# Editing a nanobody against a Bacteroidales DUF4945 protein

The surface covered by this nanobody is a patch of strands and adjoining loops on a DUF4945 domain-containing protein from Bacteroidales. Acidic side chains lie there among aromatic, aliphatic and small polar ones. All structures and binding outcomes described here are computed, and none is measured.

Target sequence: MKRILYFFSVMLCILAVTGCQDRDIIDFKDGVSLPPVTDLKSSLTPDNDAVLEWKLPSAIPEEIQRPLSVYVQVYKGAVLEHQISLECEPTSWEYTLKEPESKYRIVVKVQGMLKEKPYGQSDEIYSLGQTVSIN

Starting nanobody: QVKLQQSGGGLVQPGGSLRLSCAASESISRANVMGWYRQAPGNQRELVATISSRGGTYYADSVKGRFTISRDNAKNTVYLQMNNLEPGDTAVYYCNLIDYRVTYKPASYWGQGTQVTVSS

The two are predicted to dock like this:
């Protein structure tokens, strides 16, 4: 109910321009956010597989469905080499380094789905990324 | 190709217990998520519980406190201990393995299904 009323109010405020517009709209429309993974760490196997481990947030906003996914981006230097969504509450992943002596950055984000799809928006939401470096 | 062999289902009265087993044909010690899904007639398959290769667990709200997932890597087996069973737990239970060692497409494997019936 309030979100529908605020949606119409925001449209009117944008067009009408009155004196009570800044802080309440911004604070209310910041939305929900996902906490990032914690305890992110990496190690290498003797076969040059990067092994990543993390913990998923135990408490998340009730607007977000479980099970959570984890979105991983692998950069070799400045180049995005690989990206993948890992389903079903994963807490680890292995990636074979194609060039084991190159510099890698691996970014790990929590990915969630909103229970109620916002009108005109995606129902996906991502946490801030956590990063480990290799080499 | 990983094969998943399930066992341990059956008929039980409300309040009873069952233990489901899922044995993999290959080692399950590497990066993966194993889990249990269930499907009642006329419903979509729903996630029940997962356990990662590092031991992290997740449970659906409908089974928390009653079901426990565990793994024994030496036996390549995952278990679902189901306590205080209710008629609403009646379903075919499927074991699943998602292999996260594949660089661009995770491989997903399913067991054959095990019927669990909770009836007075």
């Amino acid at each position: 109910m309030k979100r529908i009323l605020y949606f119409f109010s925001v449209m009117l405020c944008i067009l009408a321009v009155t004196g009570c517009q800044d802080r309440d709209i911004i604070d209310f429309k910041d939305g929900v956010s996902l906490p990032p993974v914690t305890d992110l760490k990496s190690s290498l196997t003797p076969d040059n597989d990067a092994v990543l481990e993390w913990k998923l947030p135990s408490a998340i906003p009730e607007e977000i469905q479980r099970p959570l996914s984890v979105y991983v981006q692998v950069y070799k230097g400045a180049v995005l080499e690989h990206q993948i969504s890992l389903e079903c509450e994963p807490t680890s992943w292995e990636y074979t380094l194609k060039e084991p002596e190159s510099k890698y950055r691996i970014v790990v984000k929590v990915q969630g789905m909103l229970k109620e799809k916002p009108y005109g928006q995606s129902d996906e939401i991502y946490s801030l990324g956590q990063t480990v470096s290799i080499n | 190709q990983v094969k998943l062999q399930q066992s341990g289902g059956g008929l039980v009265q409300p309040g009873g217990s069952l233990r489901l087993s899922c044995a993999a044909s290959e080692s399950i010690s590497r990066a993966n998520v194993m889990g249990w899904y269930r499907q009642a007639p006329g419903n979509q398959r729903e996630l029940v519980a997962t356990i990662s290769s590092r031991g992290g667990t997740y449970y659906a709200d409908s089974v928390k406190g009653r079901f426990t997932i565990s793994r024994d890597n030496a036996k390549n087996t995952v278990y679902l201990q189901m306590n205080n069973l209710e008629p609403g737990d009646t379903a075919v239970y499927y074991c699943n393995l998602i292999d996260y060692r594949v660089t661009y497409k995770p491989a997903s494997y399913w067991g054959q299904g095990t019927q669990v019936t909770v009836s007075s």

Residues are numbered sequentially along each chain, without an antibody numbering scheme. Every edit is in the binder, and each candidate is made from and compared with the best design so far.

## p.Tyr100Phe

Tyr100, in the binder's CDR3, rests against target Leu86 and Trp93 and hydrogen-bonds to the backbone of Glu87. Phenylalanine gives a large predicted loss, with no reliable placement on the target. Only the hydroxyl is removed, which suggests that its hydrogen bond anchors the ring.

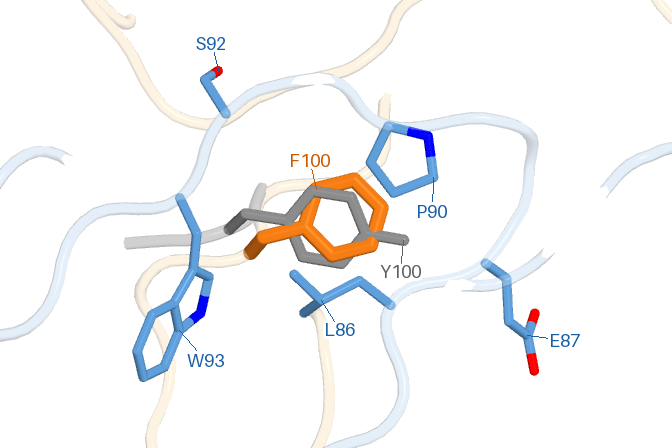
p.Tyr100Phe overlaid on the earlier pose near target Leu86, Glu87 and Trp93, with the old side chain gray, the new one orange and target residues blue. Dashes in these pictures mark polar contacts in a single prediction; the text counts only contacts that most of the models share.

## p.Ser52Leu

In CDR2, Ser52 forms a hydrogen bond with target Thr91. The calculation strongly disfavors leucine and finds no convincing binding mode. Leucine cannot make that side-chain bond, and it probably needs more room than the site offers.

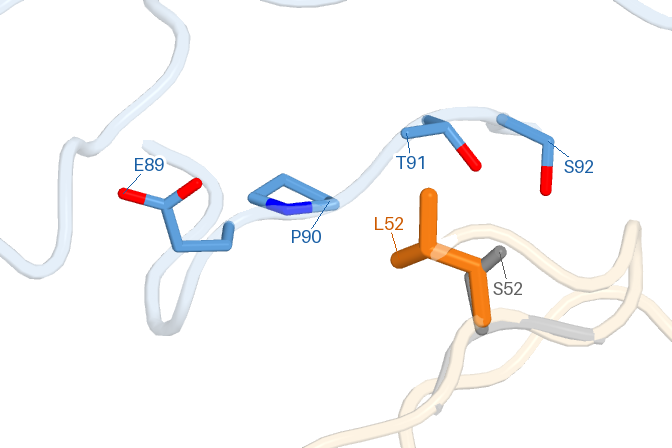
p.Ser52Leu on the earlier pose, beside target Pro90 and Thr91.

## p.Ser53Gly

The neighboring Ser53 hydrogen-bonds to target Ser92. With glycine the predicted loss is large and the complex becomes uncertain. Removing the side chain eliminates its contact and frees the backbone, and either could unsettle CDR2.

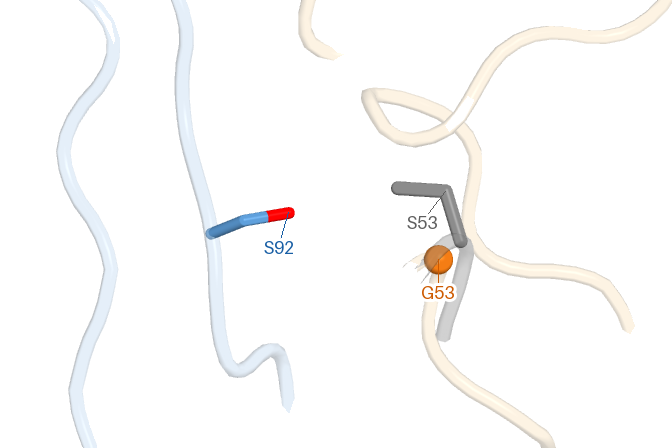
p.Ser53Gly superimposed on the earlier pose, with target Ser92.

## p.Gly56Leu

Gly56 of CDR2 only grazes target Thr91. Leucine here is heavily disfavored, leaving no dependable pose. So slight a contact does not explain the result, although the loop may need glycine's small size or its backbone angles.

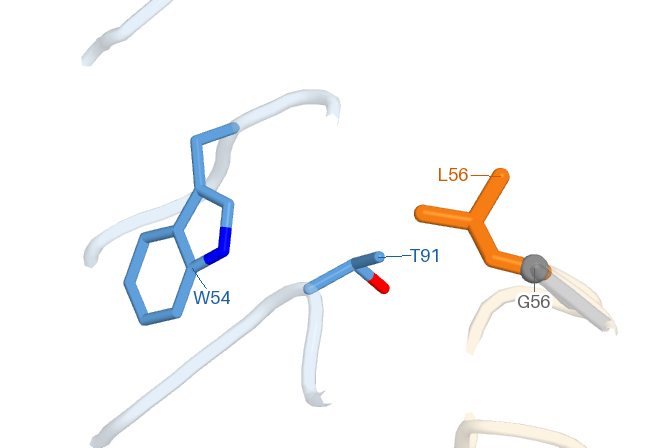
p.Gly56Leu placed on the earlier pose near target Trp54 and Thr91.

## p.Val33Lys

Val33, in CDR1, lies against target Pro90. Lysine produces a large predicted loss, and the binder is no longer placed with confidence. Although the surface is acidic, this spot is a nonpolar contact where a long, charged chain probably fits poorly.

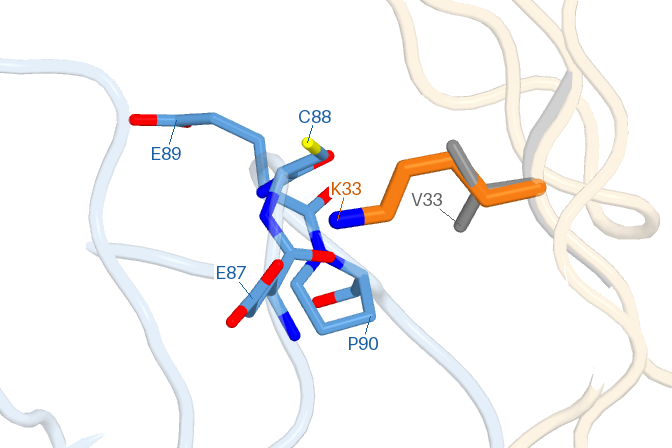
p.Val33Lys overlaid on the earlier pose, facing target residues Glu87 to Pro90.

## p.Arg30Val

Arg30 of CDR1 forms salt bridges with target Asp49 and Glu94. Valine is strongly disfavored by the calculation, and no clear pose emerges. It lacks the charge and reach to meet those carboxylates, though its branched, nonpolar shape might also disturb the loop.

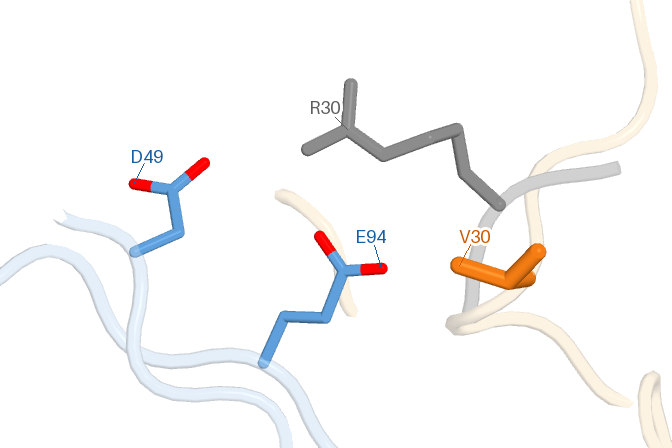
p.Arg30Val on the earlier pose, with target Asp49 and Glu94.

## p.Arg54Phe

In CDR2, Arg54 lies along target Glu53 and pairs with its charge. A large predicted loss follows the edit to phenylalanine, whose docking is unreliable. An aromatic ring can supply packing but no salt bridge, so it is probably a poor partner for glutamate.

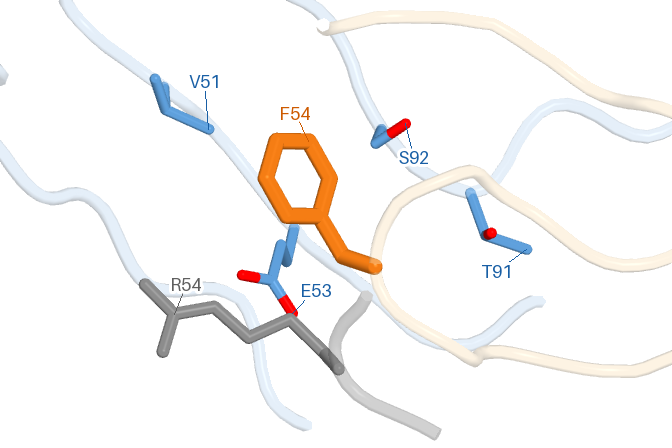
p.Arg54Phe near target Val51, Glu53, Thr91 and Ser92.

## p.Arg101Pro

Arg101 of CDR3 makes only marginal contact with target Glu94. The calculation weighs heavily against proline and settles on no trustworthy complex. Proline removes a positive charge and restricts the backbone, and this candidate cannot separate those effects.

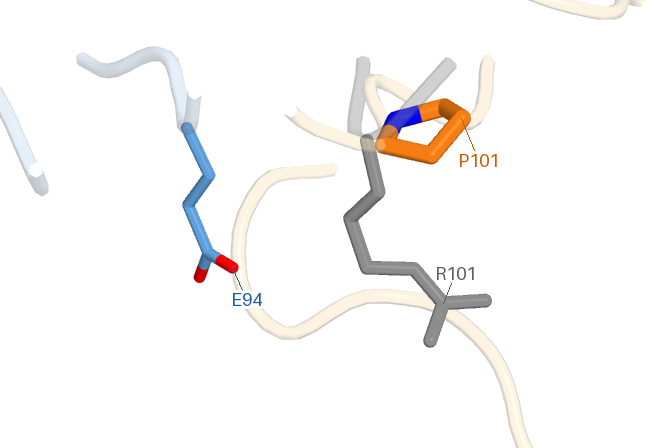
p.Arg101Pro superimposed on the earlier pose beside target Glu94.

## p.Arg101Asp

The same Arg101, at the edge of target Glu94, now becomes aspartate. The predicted loss is large, and the binding mode is unresolved. A negative charge would be expected to repel Glu94, and both substitutions tried here remove a cation from an acidic neighborhood.

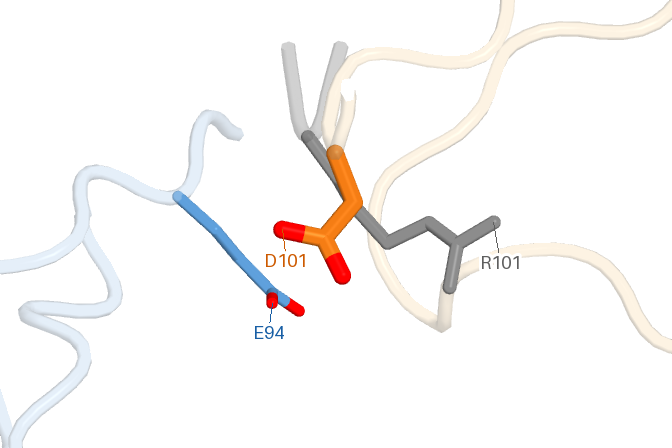
p.Arg101Asp placed on the earlier pose, with target Glu94.

## p.Tyr100Asn

Asparagine replaces Tyr100, which touches target Leu86, Trp93 and the Glu87 backbone. This candidate is strongly disfavored and has no secure placement. Asparagine is polar but short, whereas phenylalanine has the ring without the hydroxyl, so the site appears to need both features together.

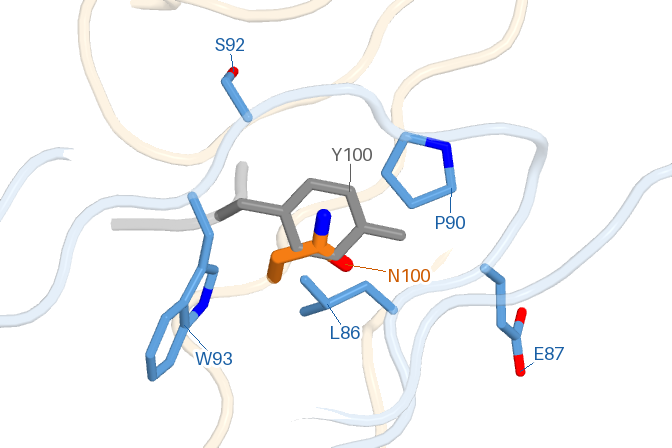
p.Tyr100Asn among target Leu86, Glu87, Pro90, Ser92 and Trp93.

## p.Ser53Thr

Threonine adds a methyl group to Ser53, the hydrogen-bond partner of target Ser92. The result is a predicted gain, and the edit is carried forward.

Thr53 only brushes Ser92, so that hydrogen bond is evidently dispensable. Binder Ser52 now packs against target Thr91, while binder Arg54 comes near the like-charged target Lys41. Given the loss with glycine, a plausible reading is that a small side chain shapes CDR2 and a branched one steadies it further.

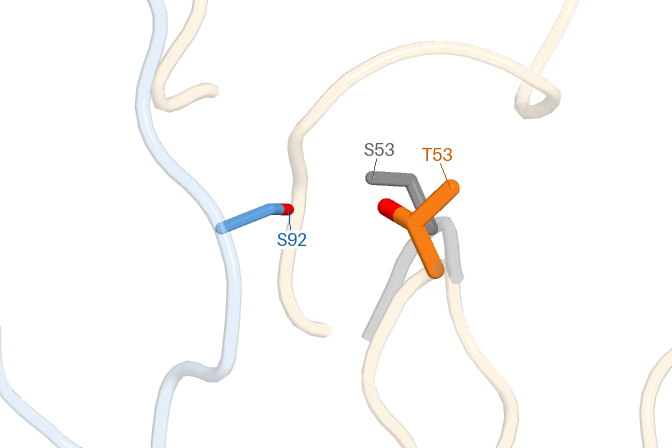
p.Ser53Thr beside target Ser92.

## p.Val102Gly

Val102, in CDR3, has no consistent contact with the target. Glycine is favored by the calculation and joins Thr53 in the best design so far.

The backbone of Gly102 hydrogen-bonds to target Trp93 and to the backbone of Glu94. Shedding the side chain probably lets the loop approach this strand, or bend so that its own main chain can pair with it.

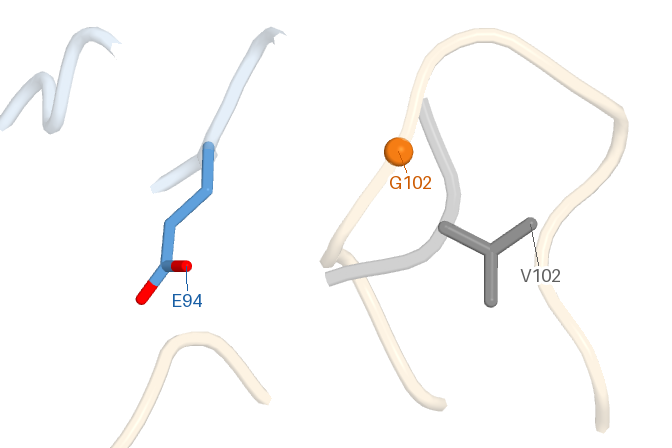
p.Val102Gly next to target Glu94.

## p.Thr103Tyr

Thr103 of CDR3 makes a backbone hydrogen bond to target His82 and leans on Tyr95. Tyrosine brings a large predicted loss and is not retained.

It keeps the hydrogen bond and packs against target His82, Tyr95 and Lys98. Elsewhere, however, binder Ala31, Val33 and Ser52 lose their packing on target Ser92, Cys88 and Thr91, respectively. The larger ring seems to gain local contact by shifting CDR1 and CDR2 out of place.

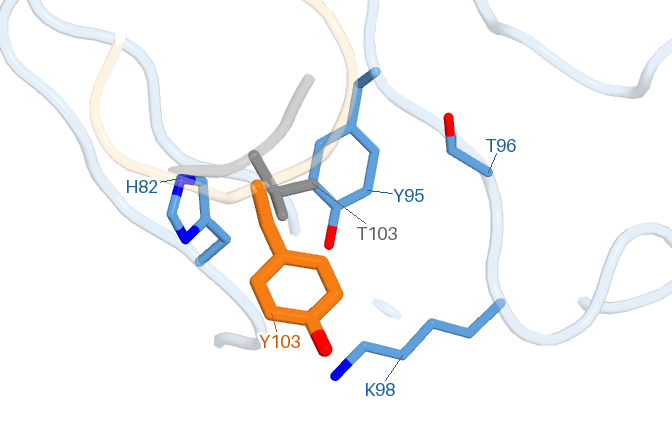
p.Thr103Tyr with target His82, Tyr95, Thr96 and Lys98.

## p.Arg101Lys

In the best design so far, Arg101 packs against target Glu94. Lysine yields a predicted gain and is kept alongside Thr53 and Gly102.

Lys101 preserves both the packing and the positive charge that proline and aspartate lack. Binder Arg54 gains a hydrogen bond to the backbone of target Trp54. Meanwhile, binder Ala31 loses its packing on Glu94 and Arg30 loses its salt bridges to Asp49 and Glu94, so those bridges cannot be essential in every design. The contacts do not clearly explain why this exchange is favorable.

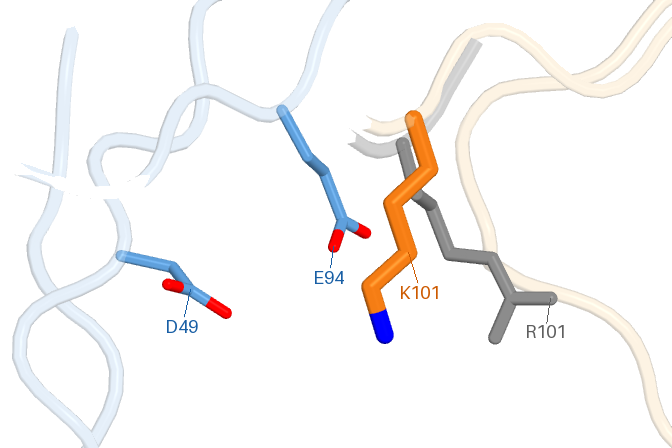
p.Arg101Lys near target Asp49 and Glu94.

## p.Ser52Asn

Ser52 now both hydrogen-bonds to and packs against target Thr91. Asparagine is strongly disfavored by the calculation, so serine stays.

Asn52 maintains both interactions, but binder Tyr100 loses its packing on target Trp93. Since polar asparagine and nonpolar leucine each fare badly, size is the likelier constraint, with extra bulk perhaps displacing other parts of the interface.

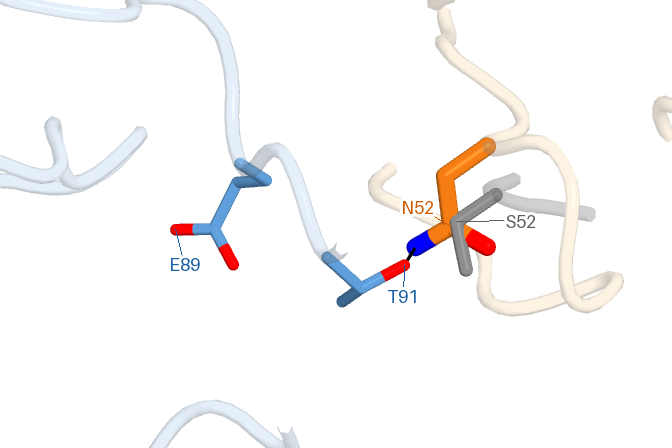
p.Ser52Asn beside target Glu89 and Thr91.

## p.Lys101Asp

Aspartate replaces Lys101, which lies against target Glu94. The predicted loss is large, no credible pose remains, and lysine is retained. Aspartate is thus disfavored in both the starting and the edited binder, consistent with repulsion from the nearby target carboxylates.

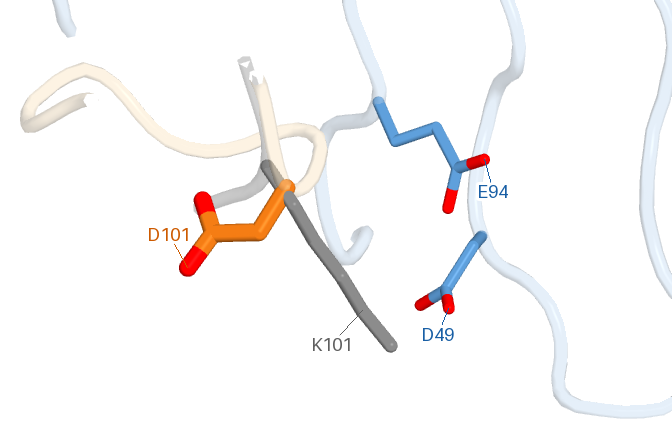
p.Lys101Asp overlaid on the earlier pose, with target Asp49 and Glu94.

## p.Tyr104Gln

Tyr104 of CDR3 makes only glancing contact with target Ile84. Glutamine gives a large predicted loss, and the edit is dropped. Gln104 touches Ile84 just as lightly, so the contacts offer no explanation. The ring may instead support the conformation of CDR3.

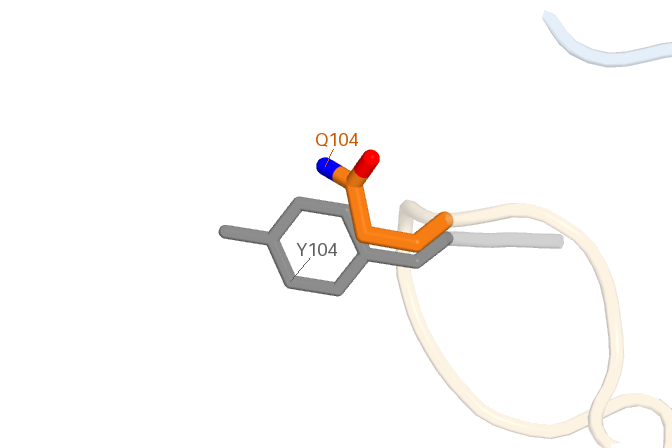
p.Tyr104Gln, with no target residue close enough to be drawn.

## The best design overall

The best design carries p.Ser53Thr + p.Arg101Lys + p.Val102Gly. It shows a large predicted gain over the starting nanobody, although the modelled interface is only moderately confident.

Final nanobody: QVKLQQSGGGLVQPGGSLRLSCAASESISRANVMGWYRQAPGNQRELVATISTRGGTYYADSVKGRFTISRDNAKNTVYLQMNNLEPGDTAVYYCNLIDYKGTYKPASYWGQGTQVTVSS

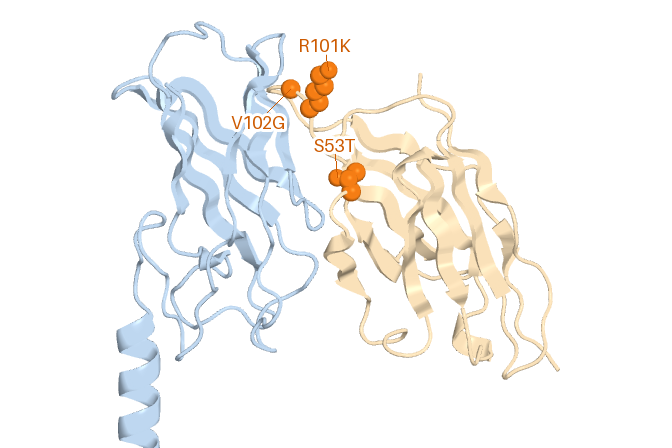
The final complex, with the target pale blue, the binder pale orange and the side chains that differ from the start as orange spheres.

## What this target wants from a binder

The predictions favor a CDR3 that lies closely along target Trp93, Glu94 and Tyr95. Binder position 100 needs tyrosine, which packs against target Leu86, Pro90 and Trp93 and hydrogen-bonds to the Glu87 backbone. Position 101 prefers a cation beside Glu94, with lysine ahead of arginine. Glycine at 102 permits backbone pairing with the target strand, and a compact threonine at 103 suits target His82 and Tyr95.

In CDR2, the calculation favors small residues: serine at 52 against target Thr91, threonine at 53 and glycine at 56. Binder Arg54 is worth keeping beside target Glu53, as are Arg30, Val33 and Tyr104, though only one alternative is tested at each. Binder Ala31, Leu47, Tyr58 and Ile98 also contact the target but are not varied.

The edits predicted to do harm include added bulk at 52, 56 or 103, glycine at 53, lysine at 33, aspartate or proline at 101, and removal of the hydroxyl or ring at 100. Overall, the predictions favor modest edits that help the loops fit together against the target, and extra local contact is of little use if it costs packing elsewhere.